Interviewer: The target is bacterial pyridoxine/pyridoxamine 5'-phosphate oxidase.

Target sequence: MLSPEVRAFLAEPRFAVLATINGDGSPQQTVMWYDLEGDAILMNTAEGRIKAGNLRRDPRVSICVEDGYRYVTITGRACLIEDQERAQADIVRLAMRYHGEERARSIAEQFRGQRRITILVPIERVSAHGF

Starting minibinder sequence: MSEEEKELFEKILRKELGSPEVEVLSHLGSKTEKNGKKRHDVEFSYGDEDYVAKIKLDKDDKVLELNIWKLDI

Backbone model:
């Protein structure tokens, strides 16, 4: 599915822009952590965010990860995982990826105060530029 | 991220935001361009929120570009 070059690009802890669809059809974009899980993009958010409601209504997403003029756009449909054991483990996994183990432990206490939602996006289409 | 790099990024961001209450949390990547210019991706906290900064420096660490987005996880 992903070329080795695109997989290597995404394997670094970059920042992603996640696009979701509002109730009126307009787009919403937010900046997110992500990781790869096989041929899926793994993200995580809290209950109560606009994107959580958007994805329950319409699972279609577009995700952009860029490094200047190199960028990758991913299209897919989100699967929401609301089981708290899984969703809490996933946000800790992401925190470890972006901040390392020590700080991730500190941040994990804050996440336990939230109801988390894993956003799993099996990759349907990939567009890469500047590779 | 070296302590020297952390201090550099914090100095830049504190000046931009006009506040000493910036803490750089992670340095997620850098790229050195042909002419010695460097691009940096940095996560930082300011107030009760986390942000992403994309910082471009010249070879003497002067700021050429600085863009900041709120991180919404």
């Amino acid at each position: 599915m992903l070329s080795p070059e695109v997989r290597a690009f995404l394997a670094e802890p970059r920042f992603a822009v996640l696009a979701t669809i509002n109730g009126d059809g307009s787009p919403q974009q937010t900046v997110m952590w992500y990781d790869l899980e096989g041929d899926a993009i793994l993200m995580n958010t809290a209950e109560g965010r606009i994107k959580a409601g958007n994805l329950r209504r319409d699972p279609r997403v577009s995700i952009c990860v860029e490094d200047g003029y190199r960028y990758v756009t991913i299209t897919g449909r989100a699967c929401l995982i609301e089981d708290q054991e899984r969703a809490q483990a996933d946000i800790v996994r992401l925190a470890m990826r972006y901040h390392g183990e020590e700080r991730a432990r500190s941040i994990a206490e804050q996440f336990r105060g939230q109801r988390r939602i894993t956003i799993l996006v099996p990759i349907e289409r990939v567009s890469a530029h500047g590779f | 991220m070296s302590e020297e790099e952390k201090e550099l990024f914090e100095k830049i961001l504190r000046k931009e935001l006009g506040s000493p209450e910036v803490e750089v949390l992670s340095h997620l990547g850098s790229k050195t361009e042909k002419n010695g210019k460097k691009r940096h991706d940095v996560e930082f906290s300011y107030g009760d929120e986390d942000y992403v900064a994309k910082i471009k420096l010249d070879k003497d660490d002067k700021v050429l570009e600085l863009n900041i987005w709120k991180l919404d996880i």

Designer: All structures here, and the effect of each substitution, come from computational prediction rather than measurement.

Interviewer: Should I expect two binder substitutions, E to S at position 43 and I to Y at position 73, to boost binding?

Designer: No, expect a steep decline. In the baseline, the binder's E43, on its second strand, lies against the target's W33 and H99 and hydrogen bonds to both. The binder's last residue, I73, rests on target M32 and W33. With both replaced, no reliable binding arrangement emerges, and I can't apportion the blame. The starting sequence remains the baseline.

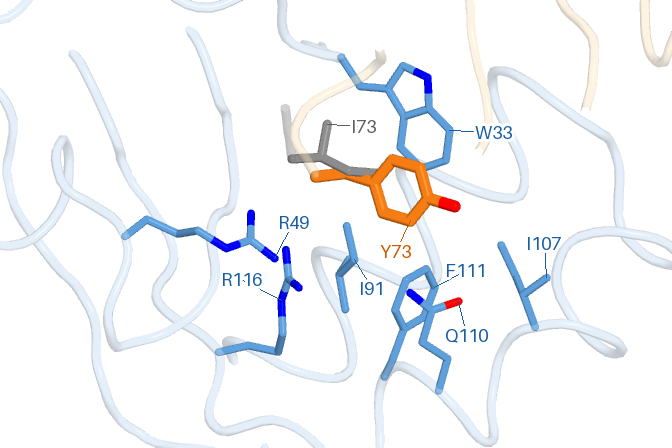
I to Y at binder position 73, with the old side chain gray, the new one orange, and target residues including W33, R49 and F111 blue. Throughout, dashed lines are the polar contacts of just the one model drawn; only those that persist from model to model count as bonds in the text.

Interviewer: What verdict would you give E to D at position 43?

Designer: Unfavourable; predicted binding goes down. Aspartate keeps the charge but is one carbon shorter. It settles against target F15 and loses the hydrogen bonds to target W33 and H99, while binder I73 slips off target M32. Charge alone seems insufficient without glutamate's reach.

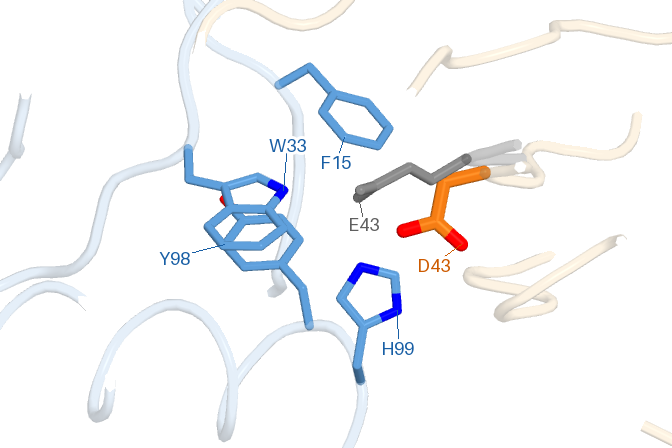
E to D at binder position 43, among target F15, W33, Y98 and H99.

Interviewer: Before I put K to P at position 70 on the order sheet, does it hurt binding?

Designer: No, it's predicted to be essentially neutral. Lysine here, on the binder's fourth strand, only grazes target V31, and proline does the same. Proline often disrupts strands, but seems tolerated at the end of this one. The baseline keeps lysine.

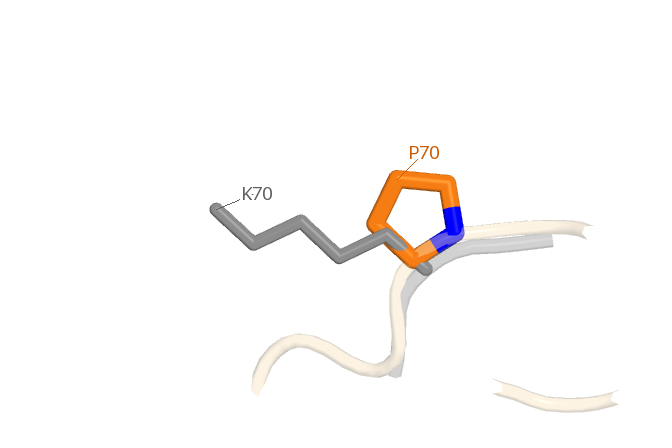
K to P at binder position 70, with no target residue near enough to draw.

Interviewer: Is K to E at position 54 likely to make the binder stickier?

Designer: No, it's predicted to be less sticky. The binder's K54, on the third strand, forms a salt bridge with target E66. Glutamate puts a negative charge beside that acid instead, and repulsion is the probable cost. Binder R39 also switches its salt bridge from target D67 to E66, without rescuing the design.

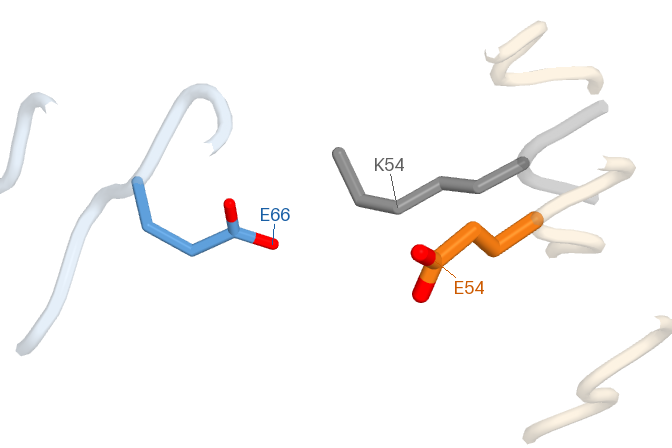
K to E at binder position 54, beside target E66.

Interviewer: Does I to V at position 73 weaken binding?

Designer: No, modelled binding looks unaffected. The smaller valine gives up contact with target M32, but still rests on target W33 and keeps the backbone hydrogen bond to target R49. Isoleucine's extra carbon appears dispensable, though with nothing gained the baseline retains it.

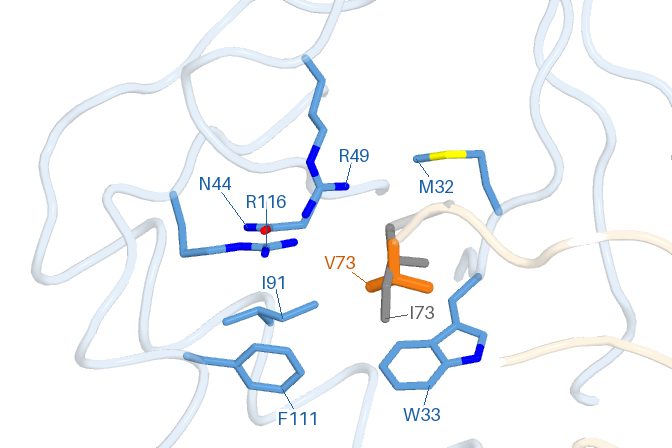
I to V at binder position 73, with target residues including M32, W33 and R49.

Interviewer: Should K to L at position 70 be avoided?

Designer: Not necessarily; the prediction is neutral, and the baseline stays. Leucine merely brushes target V31, as lysine and proline do. When three such different residues fare alike, the side chain probably contributes little to the interface.

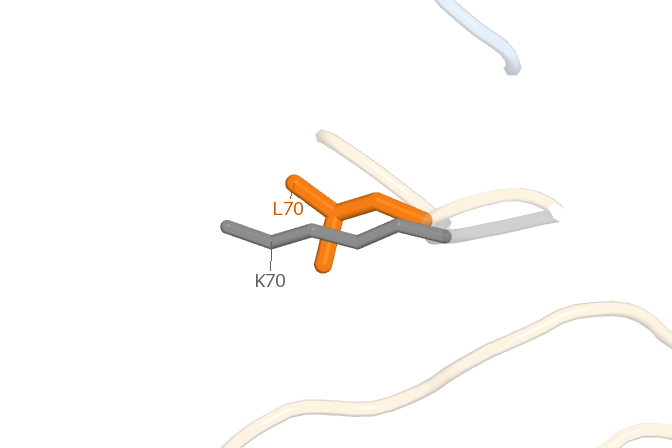
K to L at binder position 70, with no target residue within drawing range.

Interviewer: Should I expect S to E at position 26 to boost binding?

Designer: No, expect a decline. Serine, on the binder's first strand, lightly touches Y98 and H99 on a target helix. Glutamate presses against that histidine, and binder L25 gains a backbone hydrogen bond to target R103. Those added contacts don't explain the loss. One possibility is that a charged group pays too much for shedding water beside these rings.

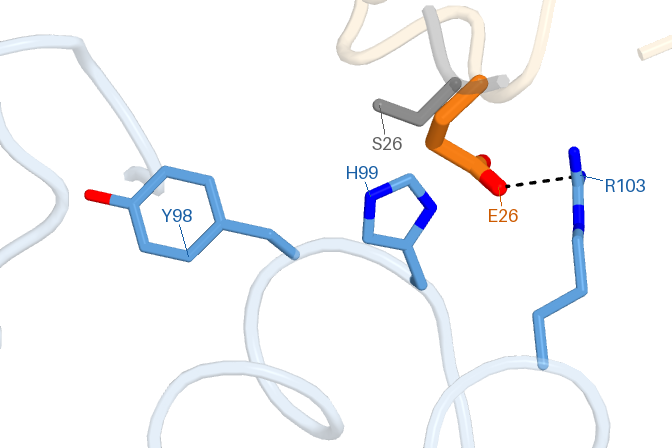
S to E at binder position 26, near target Y98, H99 and R103.

Interviewer: What's your verdict on L to F at position 71?

Designer: Strongly unfavourable; predicted binding falls sharply. The binder's L71, in the tail after the fourth strand, nestles among target F15, V31, M32 and W33. With phenylalanine, the binder can't be placed on the target with confidence. Both residues are hydrophobic, so I suspect the larger, rigid ring doesn't fit the space that leucine fills.

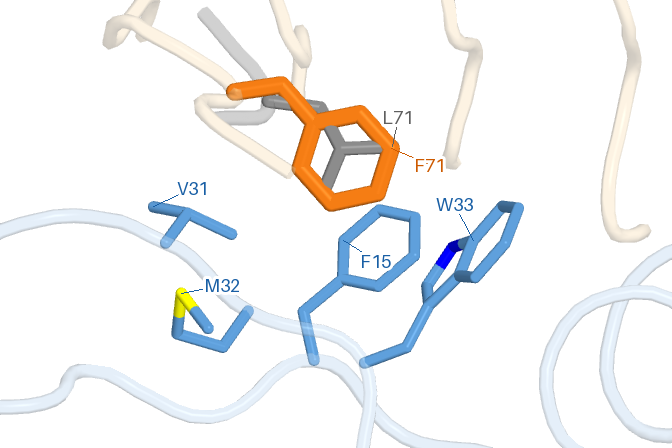
L to F at binder position 71, among target F15, V31, M32 and W33.

Interviewer: Before I order E to V at position 43, does it hurt binding?

Designer: Yes, predicted binding suffers badly. Valine touches target F15 and H99, but its side chain can't make glutamate's hydrogen bonds. The binder's tail loosens too: L71 loses target M32 and W33, and I73 loses M32. A new hydrogen bond from binder S26 to target H99 doesn't compensate. Alongside the aspartate result, this suggests the position needs both length and a hydrogen-bonding tip.

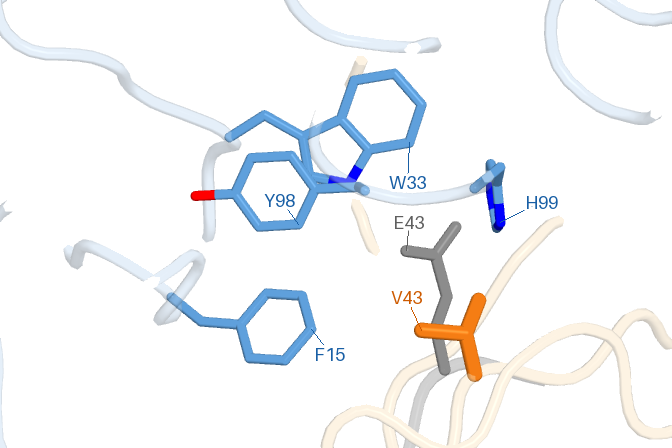
E to V at binder position 43, with target F15, W33, Y98 and H99.

Interviewer: Is K to M at position 54 likely to make the binder stickier?

Designer: No, binding is predicted to be unchanged. Methionine loses the salt bridge to target E66 and finds no lasting contact. Binder R39 picks up a bridge to that glutamate, while binder L71 loses target F15. Since R39 makes the same bridge in the design with glutamate at 54, avoiding repulsion seems to matter more than keeping lysine's ion pair. Lysine stays in the baseline.

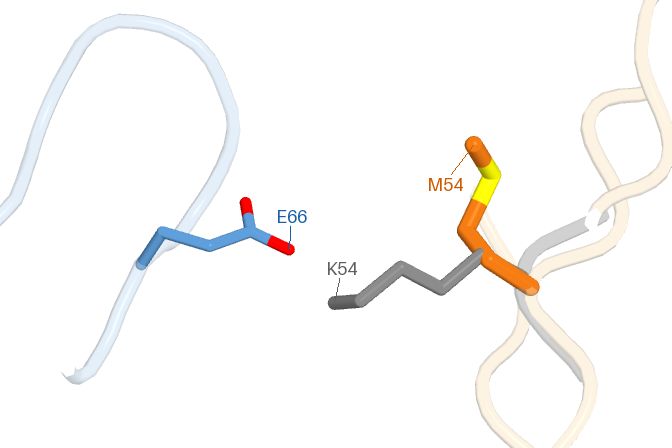
K to M at binder position 54, beside target E66.

Interviewer: Does W to F at position 69 weaken binding?

Designer: No, computed binding holds about level. Tryptophan, on the binder's fourth strand, leans on target V31, whereas the smaller phenylalanine hardly reaches it. That contact apparently adds little. The baseline is still the starting sequence.

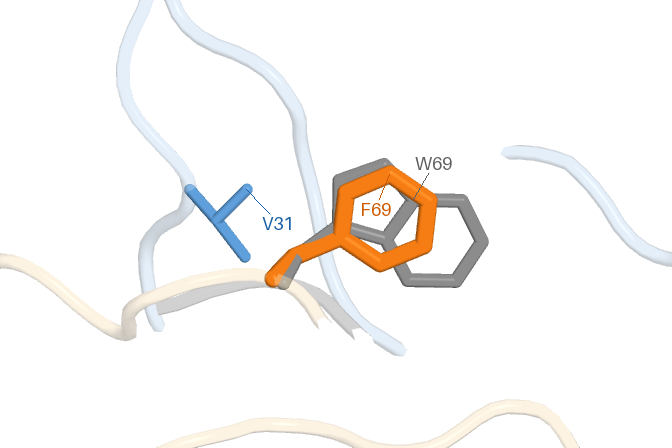
W to F at binder position 69, next to target V31.

Interviewer: Should G to P at position 29, together with S to G at position 30, be avoided?

Designer: No, the pair boosts predicted binding and becomes the new baseline. These positions sit where the binder's first strand runs into a loop. Neither original residue holds a contact with the target; afterward, proline still has none and glycine just skims target D67.

The larger shifts are elsewhere. Binder L28 trades target F15 and Y98 for R14, binder R39 meets target G68 and loses its salt bridge to D67, and binder W69 reaches target V17. Proline restricts the backbone and glycine permits unusual turns, so they may reshape the loop, but I can't credit either alone.

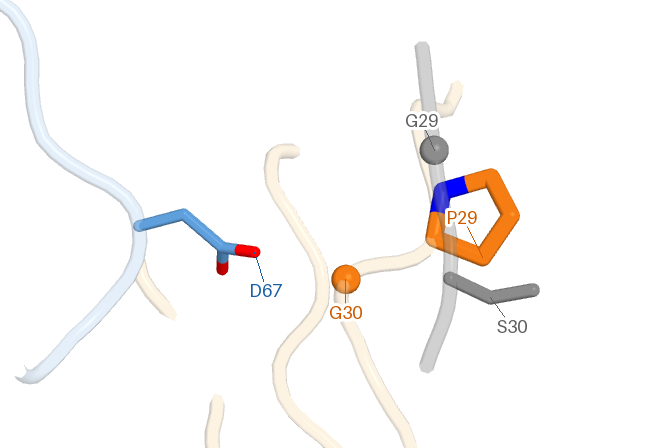
G to P at binder position 29 and S to G at position 30, near target D67.

Interviewer: On that baseline, should I expect a boost from L to W at position 71 with D to Y at position 72?

Designer: No, expect a large drop, with no dependable bound structure. Tryptophan may overcrowd leucine's hydrophobic site, as phenylalanine seems to. The binder's D72 normally rests on target T30, pairs backbone to backbone with target V31, and forms salt bridges with target R49 and K51. Tyrosine lacks the charge for those bridges. Either substitution could be responsible, or both.

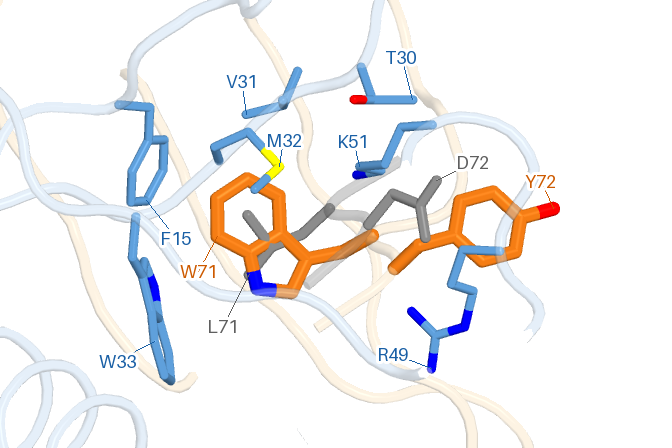
L to W at binder position 71 and D to Y at position 72, with target residues including V31, W33, R49 and K51.

Interviewer: What verdict would you give S to V at position 26?

Designer: Favourable; predicted binding goes up, and valine joins the baseline. Where serine only brushes target Y98 and H99, valine sits snugly against both. Binder L28 regains target F15 and Y98, and binder K31 adds a backbone hydrogen bond to target D67, although binder W69 and L71 lose target V17 and F15, respectively. Valine suits strands and offers the rings a compact nonpolar surface, which may explain why it helps where glutamate hurts.

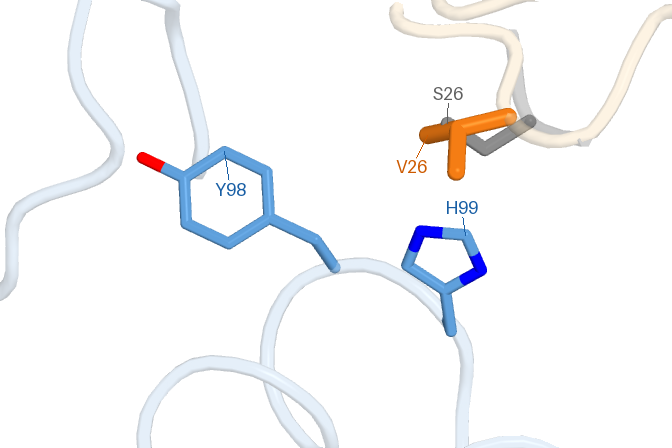
S to V at binder position 26, beside target Y98 and H99.

Interviewer: Before I order E to A at position 7 with I to L at position 55, do they hurt binding?

Designer: No, together they're predicted to be essentially neutral. Position 7 is in the binder's first helix and position 55 on its third strand, and neither engages the target consistently, before or after. The pair isn't carried forward.

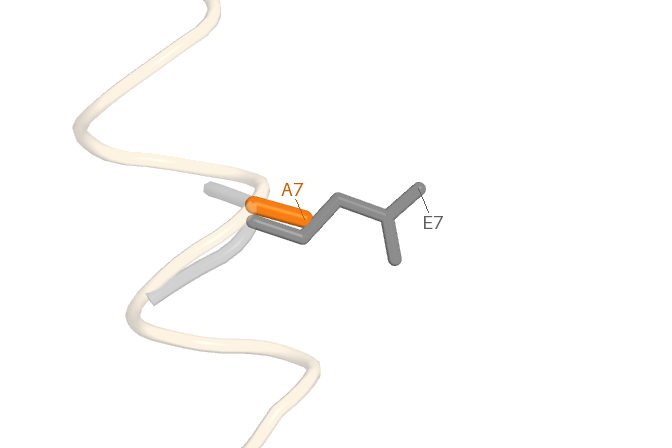
E to A at binder position 7, with no target residue close enough to show.

Interviewer: Is V to A at position 42 likely to make the binder stickier?

Designer: No, it's predicted to be far less sticky. Valine and alanine both make only glancing contact with target F15, so direct contact doesn't explain it. Elsewhere, binder L28 loses target Y98, and binder K31 loses its hydrogen bond to target D67. This second-strand valine may support the fold that positions those residues.

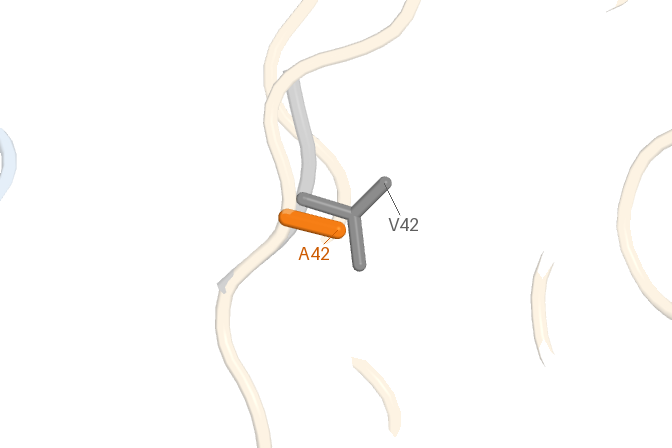
V to A at binder position 42, with no target residue near enough to appear.

Interviewer: Which design comes out best overall?

Designer: The one combining S to V at position 26, G to P at position 29 and S to G at position 30. It is predicted to bind far better than the start, and its interface is modelled with confidence.

Final sequence: MSEEEKELFEKILRKELGSPEVEVLVHLPGKTEKNGKKRHDVEFSYGDEDYVAKIKLDKDDKVLELNIWKLDI

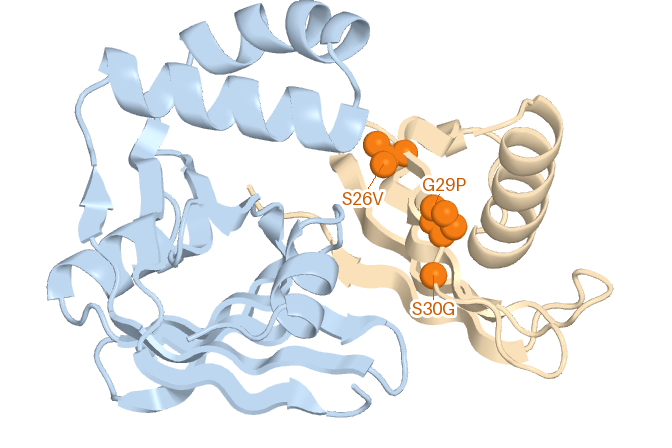
The whole final complex, with the target pale blue, the binder pale orange and side chains that differ from the start as orange spheres.

Interviewer: So what does this target want from a binder?

Designer: The predictions favour glutamate at binder position 43, reaching target W33 and H99, and leucine at 71, fitted against target V31, M32 and W33. Aspartate at binder position 72 complements target R49 and K51, though no design isolates its contribution, and either isoleucine or valine serves at 73.

Facing the target's Y98 and H99, they favour a compact nonpolar residue at binder position 26, flanked by the leucines at 25 and 28. They also favour proline and glycine together at 29 and 30, and valine at 42, probably for the binder's own shape. Positions 69 and 70 look more forgiving.

They argue against shortening the binder's E43 or making it nonpolar, placing an aromatic ring at 71, trimming 42 to alanine, and putting glutamate at 26 or 54.